Mutating an antibody Fv against a Spirochaetota nucleotidyltransferase domain

The target is a polymerase beta nucleotidyltransferase domain-containing protein from unclassified Spirochaetota, possibly just one domain of it.

Target sequence, whose residues carry no prefix: MLNYSIDFDYEKKYLEILKNIILFKCKDTNCKIFLFGSRARQKYRRDSDYDIGFENIDKKTFLKLKWDIEIEIEESIVPHSIDLINFDEADNNFKKYALKDIIVWKN

Starting Fv, with heavy (H:) and light (L:) chains each numbered sequentially: VH: EVQLVQSGAEVKKPGASVKVSCKASGFLFLYHLMHWVRQRPGQGLEWIGWIFALFSETMFDPKFQGKARITVDASISTAYLELSRLRSDDTAVYYCSRLILDYWGQGTLVTVSS VL: AVVMTQTPLSLPVTLGQPASISCKSSQSLLNSQGYTQLNWFQQRPGQSPKRLIYLASNRDSGVPDRFSGSGSGTDFTLKISRVEAEDLGVYYCWQNINRLYTFGQGTKLEIK

Predicted starting complex, target first:
Amino acid sequence: MLNYSIDFDYEKKYLEILKNIILFKCKDTNCKIFLFGSRARQKYRRDSDYDIGFENIDKKTFLKLKWDIEIEIEESIVPHSIDLINFDEADNNFKKYALKDIIVWKN
Amino acid sequence: EVQLVQSGAEVKKPGASVKVSCKASGFLFLYHLMHWVRQRPGQGLEWIGWIFALFSETMFDPKFQGKARITVDASISTAYLELSRLRSDDTAVYYCSRLILDYWGQGTLVTVSS
Amino acid sequence: AVVMTQTPLSLPVTLGQPASISCKSSQSLLNSQGYTQLNWFQQRPGQSPKRLIYLASNRDSGVPDRFSGSGSGTDFTLKISRVEAEDLGVYYCWQNINRLYTFGQGTKLEIK
């Protein structure tokens, strides 16, 4: 049996780092921010991506924040691939599927 | 705005230790790497290591393992570099830095001479 | 450990002419997200290093467009299309794959 408590602590540590970085960079915006994908559905492996969705944000502002966030995560200990998606520009079929199971970080 | 303010110059004898400080402001101190880099006179940059303050997790270039120690005091947003068993070729300017984000302290000259 | 090799170590130049600096890594600098983790610093005499280029080819804020970075995998180049007096100093490539950091030896850009 794997050490389940170590896996929880490992995951919680990286999620906390990601959330704090992203929310700090976005603190002066009114955009909605949420976790989606396999991690929001709790069907993930240790090396699964983090999928972060954004709503209510214009394209120019999103691209600047995306760049800033990616640079700041690189100067952290988070080892995972991070996918930052602007749902205002996403395909409607994708949105219907992805929005079924989300964990909201900021409204 | 991000600022990194380092302690003043030090003069040491061979065999001594030195502790350089770097006070940070303007960013989430706990959630980012703080790096130490040195530059010996007339030479290039050498990466020493980093600390991730939230967990006090460190990584070092192998040539500094056991020679350098990096610590933090999160309550005052300050990182420290400690070098032990100083030799004359440890004479250098020591920088704290957020390398990827391109923020540098002003540098601290450590001079080791007998 | 990743070894970064710069050539040349000294580059004499004439103002107004182009300059080119090569950086070679012992391993690919492409990470799992598809980013090339290669950066360039400039250090003017008596100053702290300052970043010019990140992710191999992106200019940092305030960096003149006469600077450009290119390359992929293990071979990288910094070009200055027209050297100006303020460009004199030492240029370093550096990498941060797997959060281990290595600098090239530096290339001193100086007047011929």

All structures and changes in binding described here are computed predictions, and none has been measured.

Mutant 1. H:L54Y/L:R99K has a positive predicted effect relative to the starting design. In CDR-H2, H:L54 only grazes target I17, whereas the longer tyrosine lies against K13, E16 and I17 on the same helix and hydrogen-bonds to E16. A ring tipped with a hydroxyl suits such a mixed patch, since it can cover hydrocarbon and still pair with a carboxylate. In CDR-L3, L:R99 packs against S76 and I77 and bonds to the backbone of S76 and V78. The lysine keeps the positive charge, bonds to the backbone of E74 and S76, and touches Y4. Nearby, H:Y31 gains a hydrogen bond to N20, and H:F55 reaches Y10 and I17. Better coverage of the helix is a plausible explanation, but the two mutations are not tested separately. This mutant becomes the current lead.

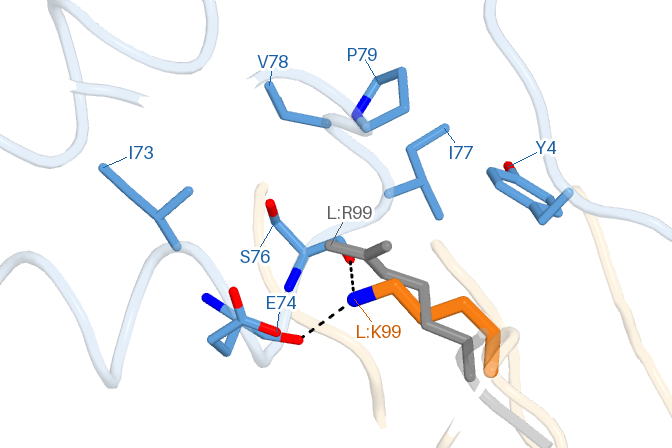
L:R99K beside target Y4, E74, S76, I77 and V78, with the old side chain in gray, the new one in orange and target residues in blue. Here and below, any dashes link polar atoms that lie close in one sampled model; the discussion ignores those that don't recur across predictions.

Mutant 2. With H:H32Y, in CDR-H1, the predicted effect is positive. The histidine touches I21 and E72 and hydrogen-bonds to E72; the tyrosine keeps the packing and the bond to E72 but leaves I21. Around it, H:L99 settles against E72 and E75 and H:F55 reaches Y14, while H:L33 loses its hold on E75 and H:F52 leaves S76. The improvement belongs to this single mutation, although such a mixed exchange of contacts does not show why. Tyrosine may simply present a hydrogen-bond donor to E72 at a better distance. H:Y32 joins the current lead.

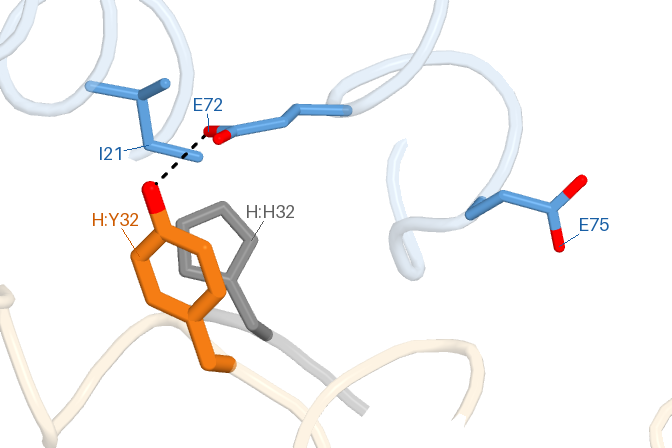
H:H32Y with target I21, E72 and E75.

Mutant 3. For H:I100H/L:N58E, the predicted effect is strongly negative. In the current lead, H:I100 of CDR-H3 rests on E75 and L:N58 of CDR-L2 rests on W67. The mutant yields no reliable binding pose, so there are no new contacts to read. Histidine puts a rigid, polar ring where an aliphatic side chain was, and glutamate brings negative charge toward a helix already rich in glutamates. Either could be responsible, and neither is kept.

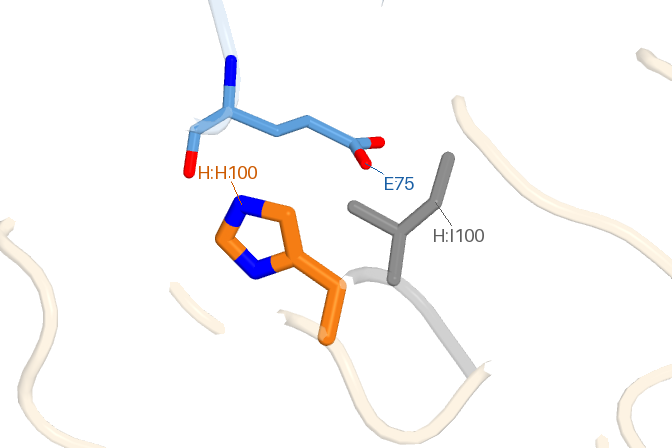
H:I100H next to target E75.

Mutant 4. H:Y31L, on its own, has a large negative predicted effect. H:Y31, in CDR-H1, spreads across I17, N20 and I21 and hydrogen-bonds to N20. With leucine, the complex can no longer be modelled with confidence. Leucine is hydrophobic too, but it is shorter and has neither a flat face nor a hydroxyl, so hydrophobicity alone appears insufficient at this site. The current lead keeps its tyrosine.

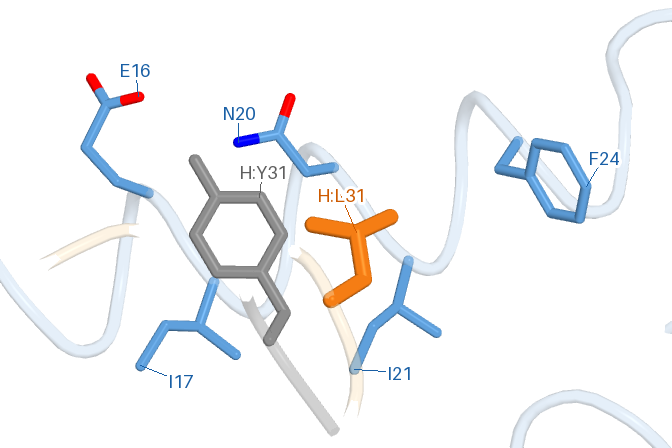
H:Y31L with target E16, I17, N20, I21 and F24.

Mutant 5. The predicted effect of H:Y31F/H:F52S is negative. Phenylalanine at H:31 still covers I17, N20 and I21; the bond to N20 disappears, and a backbone-to-backbone bond with I77 appears. In CDR-H2, H:F52 packs against both I17 and I77, but the small serine hardly reaches I77. H:Y54 also loses its bond to E16, while H:L33 regains its backbone bond to E75. The cost could come from the missing hydroxyl at H:31, the missing ring at H:52, or both. Because a pose survives here and does not with leucine, the ring at H:31 seems to matter more than its hydroxyl. The pair is dropped.

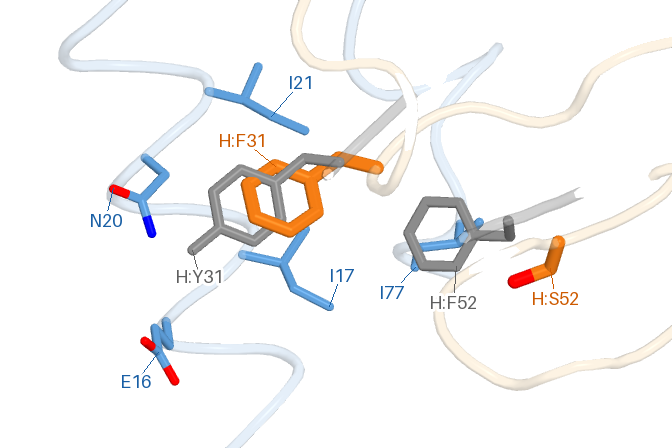
H:Y31F/H:F52S among target E16, I17, N20, I21 and I77.

Mutant 6. H:G26I gives a strongly negative predicted effect. H:G26, at the start of CDR-H1, only brushes F24, and the isoleucine makes no consistent contact with the target. Farther away, H:L99 loses E72 and E75, and L:Y35 loses E74. The local contacts do not account for so large a penalty. Glycine can adopt backbone angles that are unfavorable for other residues, particularly branched ones, so it may be needed to shape the loop. It stays in the current lead.

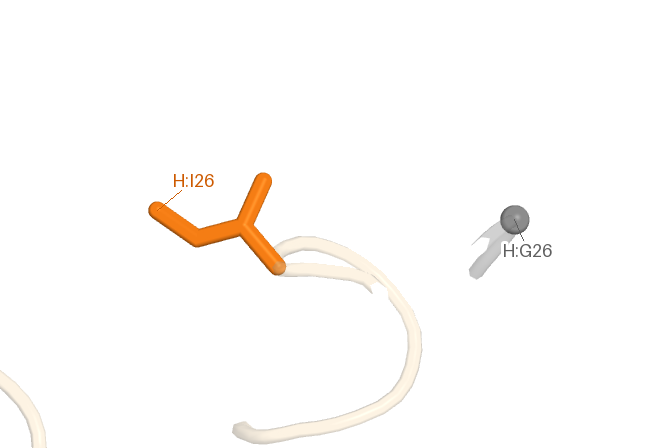
H:G26I, with the earlier binder superimposed on the mutant's pose and no target residue near enough to draw.

Mutant 7. For H:L28T/H:Y31K, both in CDR-H1, the predicted effect is negative by a wide margin. Beforehand, H:L28 lies on N20 and F24, and H:Y31 lies on I17, N20 and I21; afterward there is no dependable pose. Threonine offers less hydrophobic surface to F24. Lysine might seem a good match for nearby E16, but it cannot cover the two isoleucines as a ring does. Given mutant 4, losing H:Y31 could be enough, which leaves the threonine's contribution unknown. Neither mutation is carried forward.

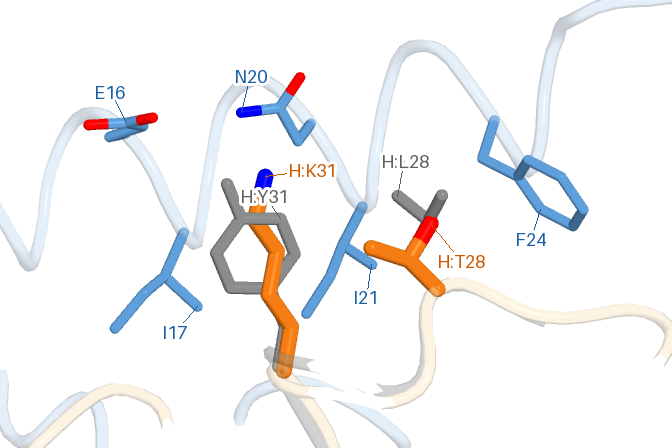
H:L28T/H:Y31K superimposed on the earlier design's pose, with target E16, I17, N20, I21 and F24.

Mutant 8. Combining H:I100H/L:N96H produces a large negative predicted effect. Both original residues meet E75, H:I100 by packing and L:N96, in CDR-L3, through a hydrogen bond. No trustworthy pose emerges with the histidines, which may crowd this glutamate. H:I100H is shared with mutant 3 and is therefore the natural suspect, though it is never tested alone. The current lead is unchanged.

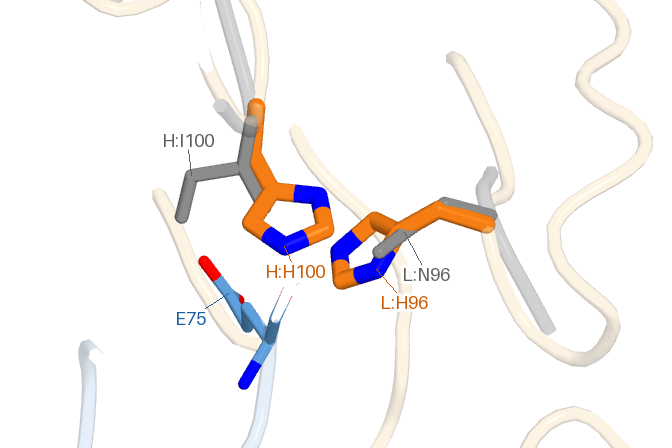
H:I100H/L:N96H around target E75.

Mutant 9. With H:G26A/H:Y31N, the predicted effect is sharply negative. The mutations replace the glycine that skims F24 and the tyrosine that covers I17, N20 and I21, and the resulting complex cannot be placed confidently. Asparagine can form hydrogen bonds but is too small and polar to reproduce the tyrosine's packing. Since both positions have already proved sensitive, this result cannot say whether alanine alone is tolerated at H:26. Both mutations are discarded.

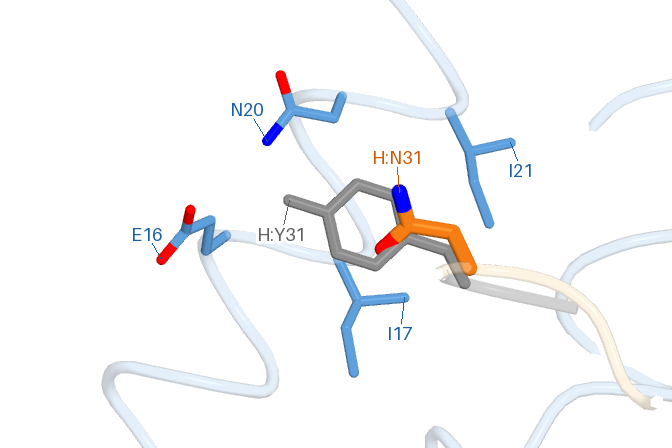
H:Y31N superimposed on the earlier design's pose, with target E16, I17, N20 and I21.

Mutant 10. H:W50R/H:F52L, in CDR-H2, has a strongly negative predicted effect. In the current lead, H:W50 lightly touches I77 and H:F52 packs against I17 and I77. The mutant has no convincing pose. It removes both aromatic rings and introduces a charge beside a hydrophobic target residue; the tryptophan may also support the antibody's own structure. Together with mutant 5, this suggests that I77 favors aromatic neighbors, although neither position is isolated. Both rings are retained.

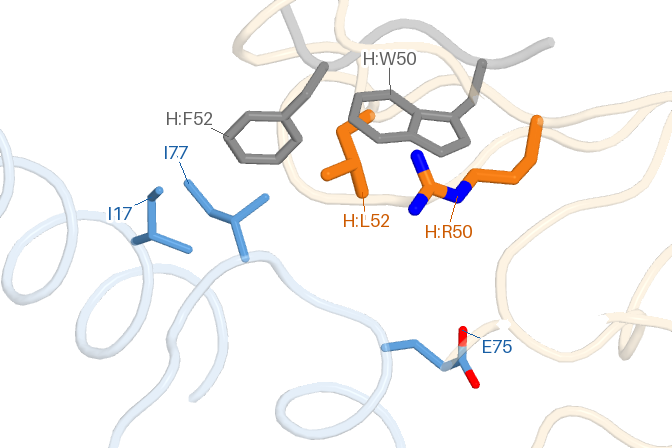
H:W50R/H:F52L near target I17, E75 and I77.

Mutant 11. For H:R98N/H:I100M, in CDR-H3, the predicted effect is positive. H:R98 forms a salt bridge with E72, which the asparagine gives up, leaving only a faint contact with E75. H:I100 touches just E75, whereas methionine also reaches I71 and hydrogen-bonds to E75 through its backbone. H:L33 recovers its backbone bond to E75, H:Y32 packs on E75, and the backbone of H:Y31 bonds to S76. Some contacts go, including those of H:L99 with E72 and E75. A flexible, nonpolar methionine may fit where histidine's ring appears not to, letting the target loop sit more snugly, but the credit cannot be divided between the mutations. The salt bridge is evidently dispensable in this combination, and the mutant becomes the current lead.

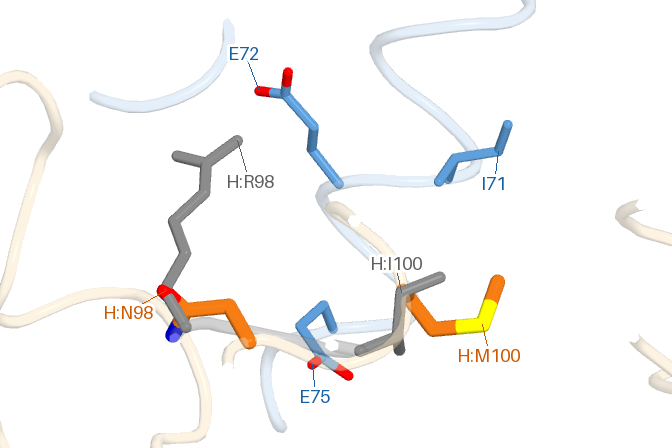
H:R98N/H:I100M with target I71, E72 and E75.

Mutant 12. The predicted effect of H:L28Y/H:Y32N is large and negative. H:L28 sits against N20 and F24, while H:Y32 now packs on I21, E72 and E75 and hydrogen-bonds to E72. After the mutations, no pose is reliable. Tyrosine may be too bulky at H:28, and asparagine is probably too short to span the two target helices from H:32. The current lead stands.

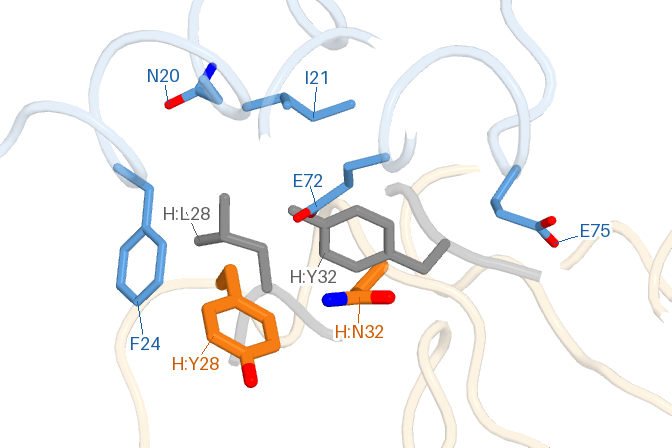
H:L28Y/H:Y32N with target N20, I21, F24, E72 and E75.

Mutant 13. H:F55M/L:Y35N is essentially neutral in its predicted effect. In CDR-H2, methionine preserves the phenylalanine's contacts with Y10, K13, Y14 and I77, losing only I17. In CDR-L1, L:Y35 packs on W67 and E70 and hydrogen-bonds to E70, whereas asparagine has no lasting target contact. H:E57 gains a bond to Y10, and H:Y31 loses bonds to E16 and S76. Unless gains and losses are cancelling, H:55 accepts another sizeable hydrophobic residue and L:Y35 contributes less than its contacts suggest. The mutant is not adopted.

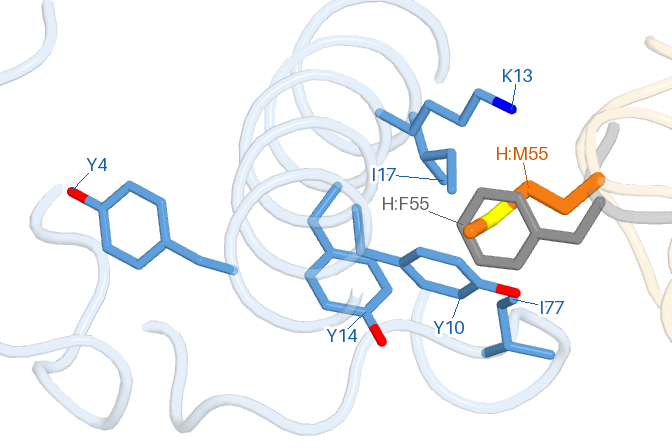
H:F55M among target Y10, K13, Y14, I17 and I77.

Mutant 14. With L:Y35M/L:N58H, the predicted effect is again about neutral. Methionine at L:35 gives up the tyrosine's contacts with W67 and E70, while histidine at L:58 packs against W67, which the asparagine now only grazes. The new contact could offset the loss. However, two different replacements of L:Y35 have passed without clear cost, so this edge of the interface is probably just tolerant. The current lead is kept.

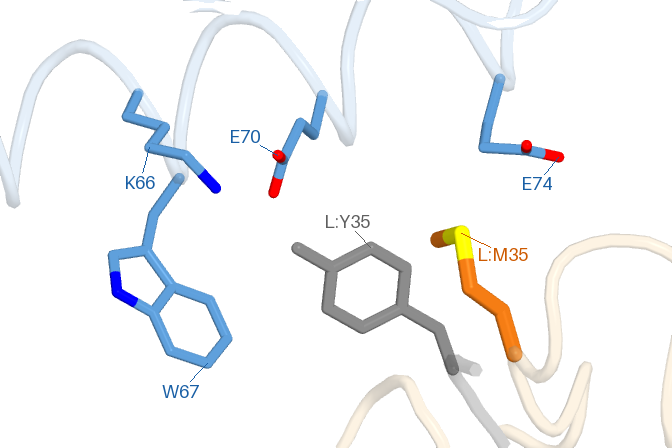
L:Y35M near target K66, W67, E70 and E74.

Mutant 15. H:Y54R/L:L55Y has a positive predicted effect. H:Y54 packs on K13, E16 and I17 and hydrogen-bonds to E16; arginine concentrates on E16, packing against it and forming a salt bridge. In CDR-L2, tyrosine keeps the contact that L:L55 makes with W67 while offering a broader, aromatic surface. H:L28 gains I21, H:Y31 trades I21 for E16 and loses its bond to S76, H:L33 gains S76, and H:Y32 leaves E75. Charge pairing and aromatic packing are both reasonable explanations, and they cannot be separated here. Both mutations enter the current lead.

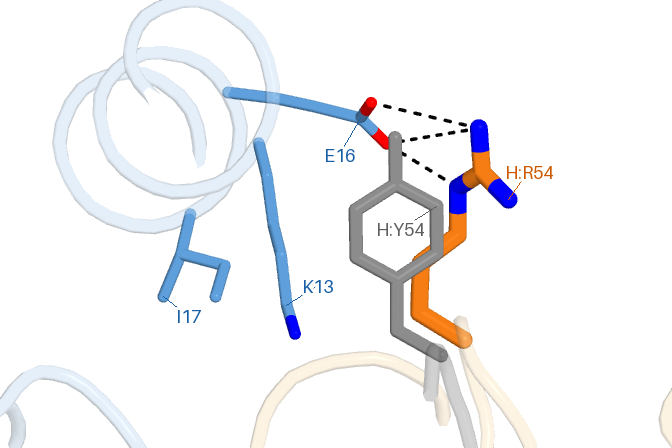
H:Y54R with target K13, E16 and I17.

The best design overall is mutant 15, which differs from the start by H:H32Y/H:L54R/H:R98N/H:I100M/L:L55Y/L:R99K. Its predicted binding is far better than that of the starting Fv, and its interface is modelled with confidence.

Final sequence: VH: EVQLVQSGAEVKKPGASVKVSCKASGFLFLYYLMHWVRQRPGQGLEWIGWIFARFSETMFDPKFQGKARITVDASISTAYLELSRLRSDDTAVYYCSNLMLDYWGQGTLVTVSS VL: AVVMTQTPLSLPVTLGQPASISCKSSQSLLNSQGYTQLNWFQQRPGQSPKRLIYYASNRDSGVPDRFSGSGSGTDFTLKISRVEAEDLGVYYCWQNINKLYTFGQGTKLEIK

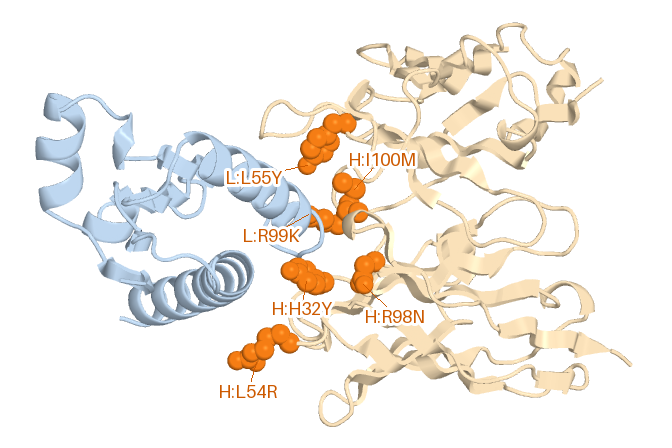
The whole final complex, with the target in pale blue, the binder in pale orange and the side chains that differ from the start as orange spheres.

Along the target helix from K13 to F24, the predictions favor aromatic coverage of a hydrophobic strip, with polar partners at its edge. The clearest requirement is a ring at H:31, preferably tyrosine, over I17 and N20. H:L28 covers I21 and F24, and H:F52 and H:W50 pack around loop residue I77. Both improving mutants with a change at H:54 place a long hydrogen-bond donor against E16, with arginine in the best design, while H:E57 pairs with K13.

Around the acidic stretch from E70 to E75, the predictions favor tyrosine at H:32 for E72 and a nonpolar residue at H:100, with methionine reaching I71 when paired with H:N98. The backbones of H:L33, H:L99 and H:M100 hydrogen-bond to E75, and L:K99 bonds to the backbone of E74 and S76. On the light-chain side, L:Y54 and L:Y55 pack against W67. L:35 and H:55 appear to leave room for variation.

The predictions argue against a non-aromatic residue at H:31 and against putting isoleucine in place of H:G26. With less certainty, because the evidence comes from paired mutations, they also disfavor histidine at H:100, removing the rings at H:50 and H:52, shrinking H:32, and replacing H:L28.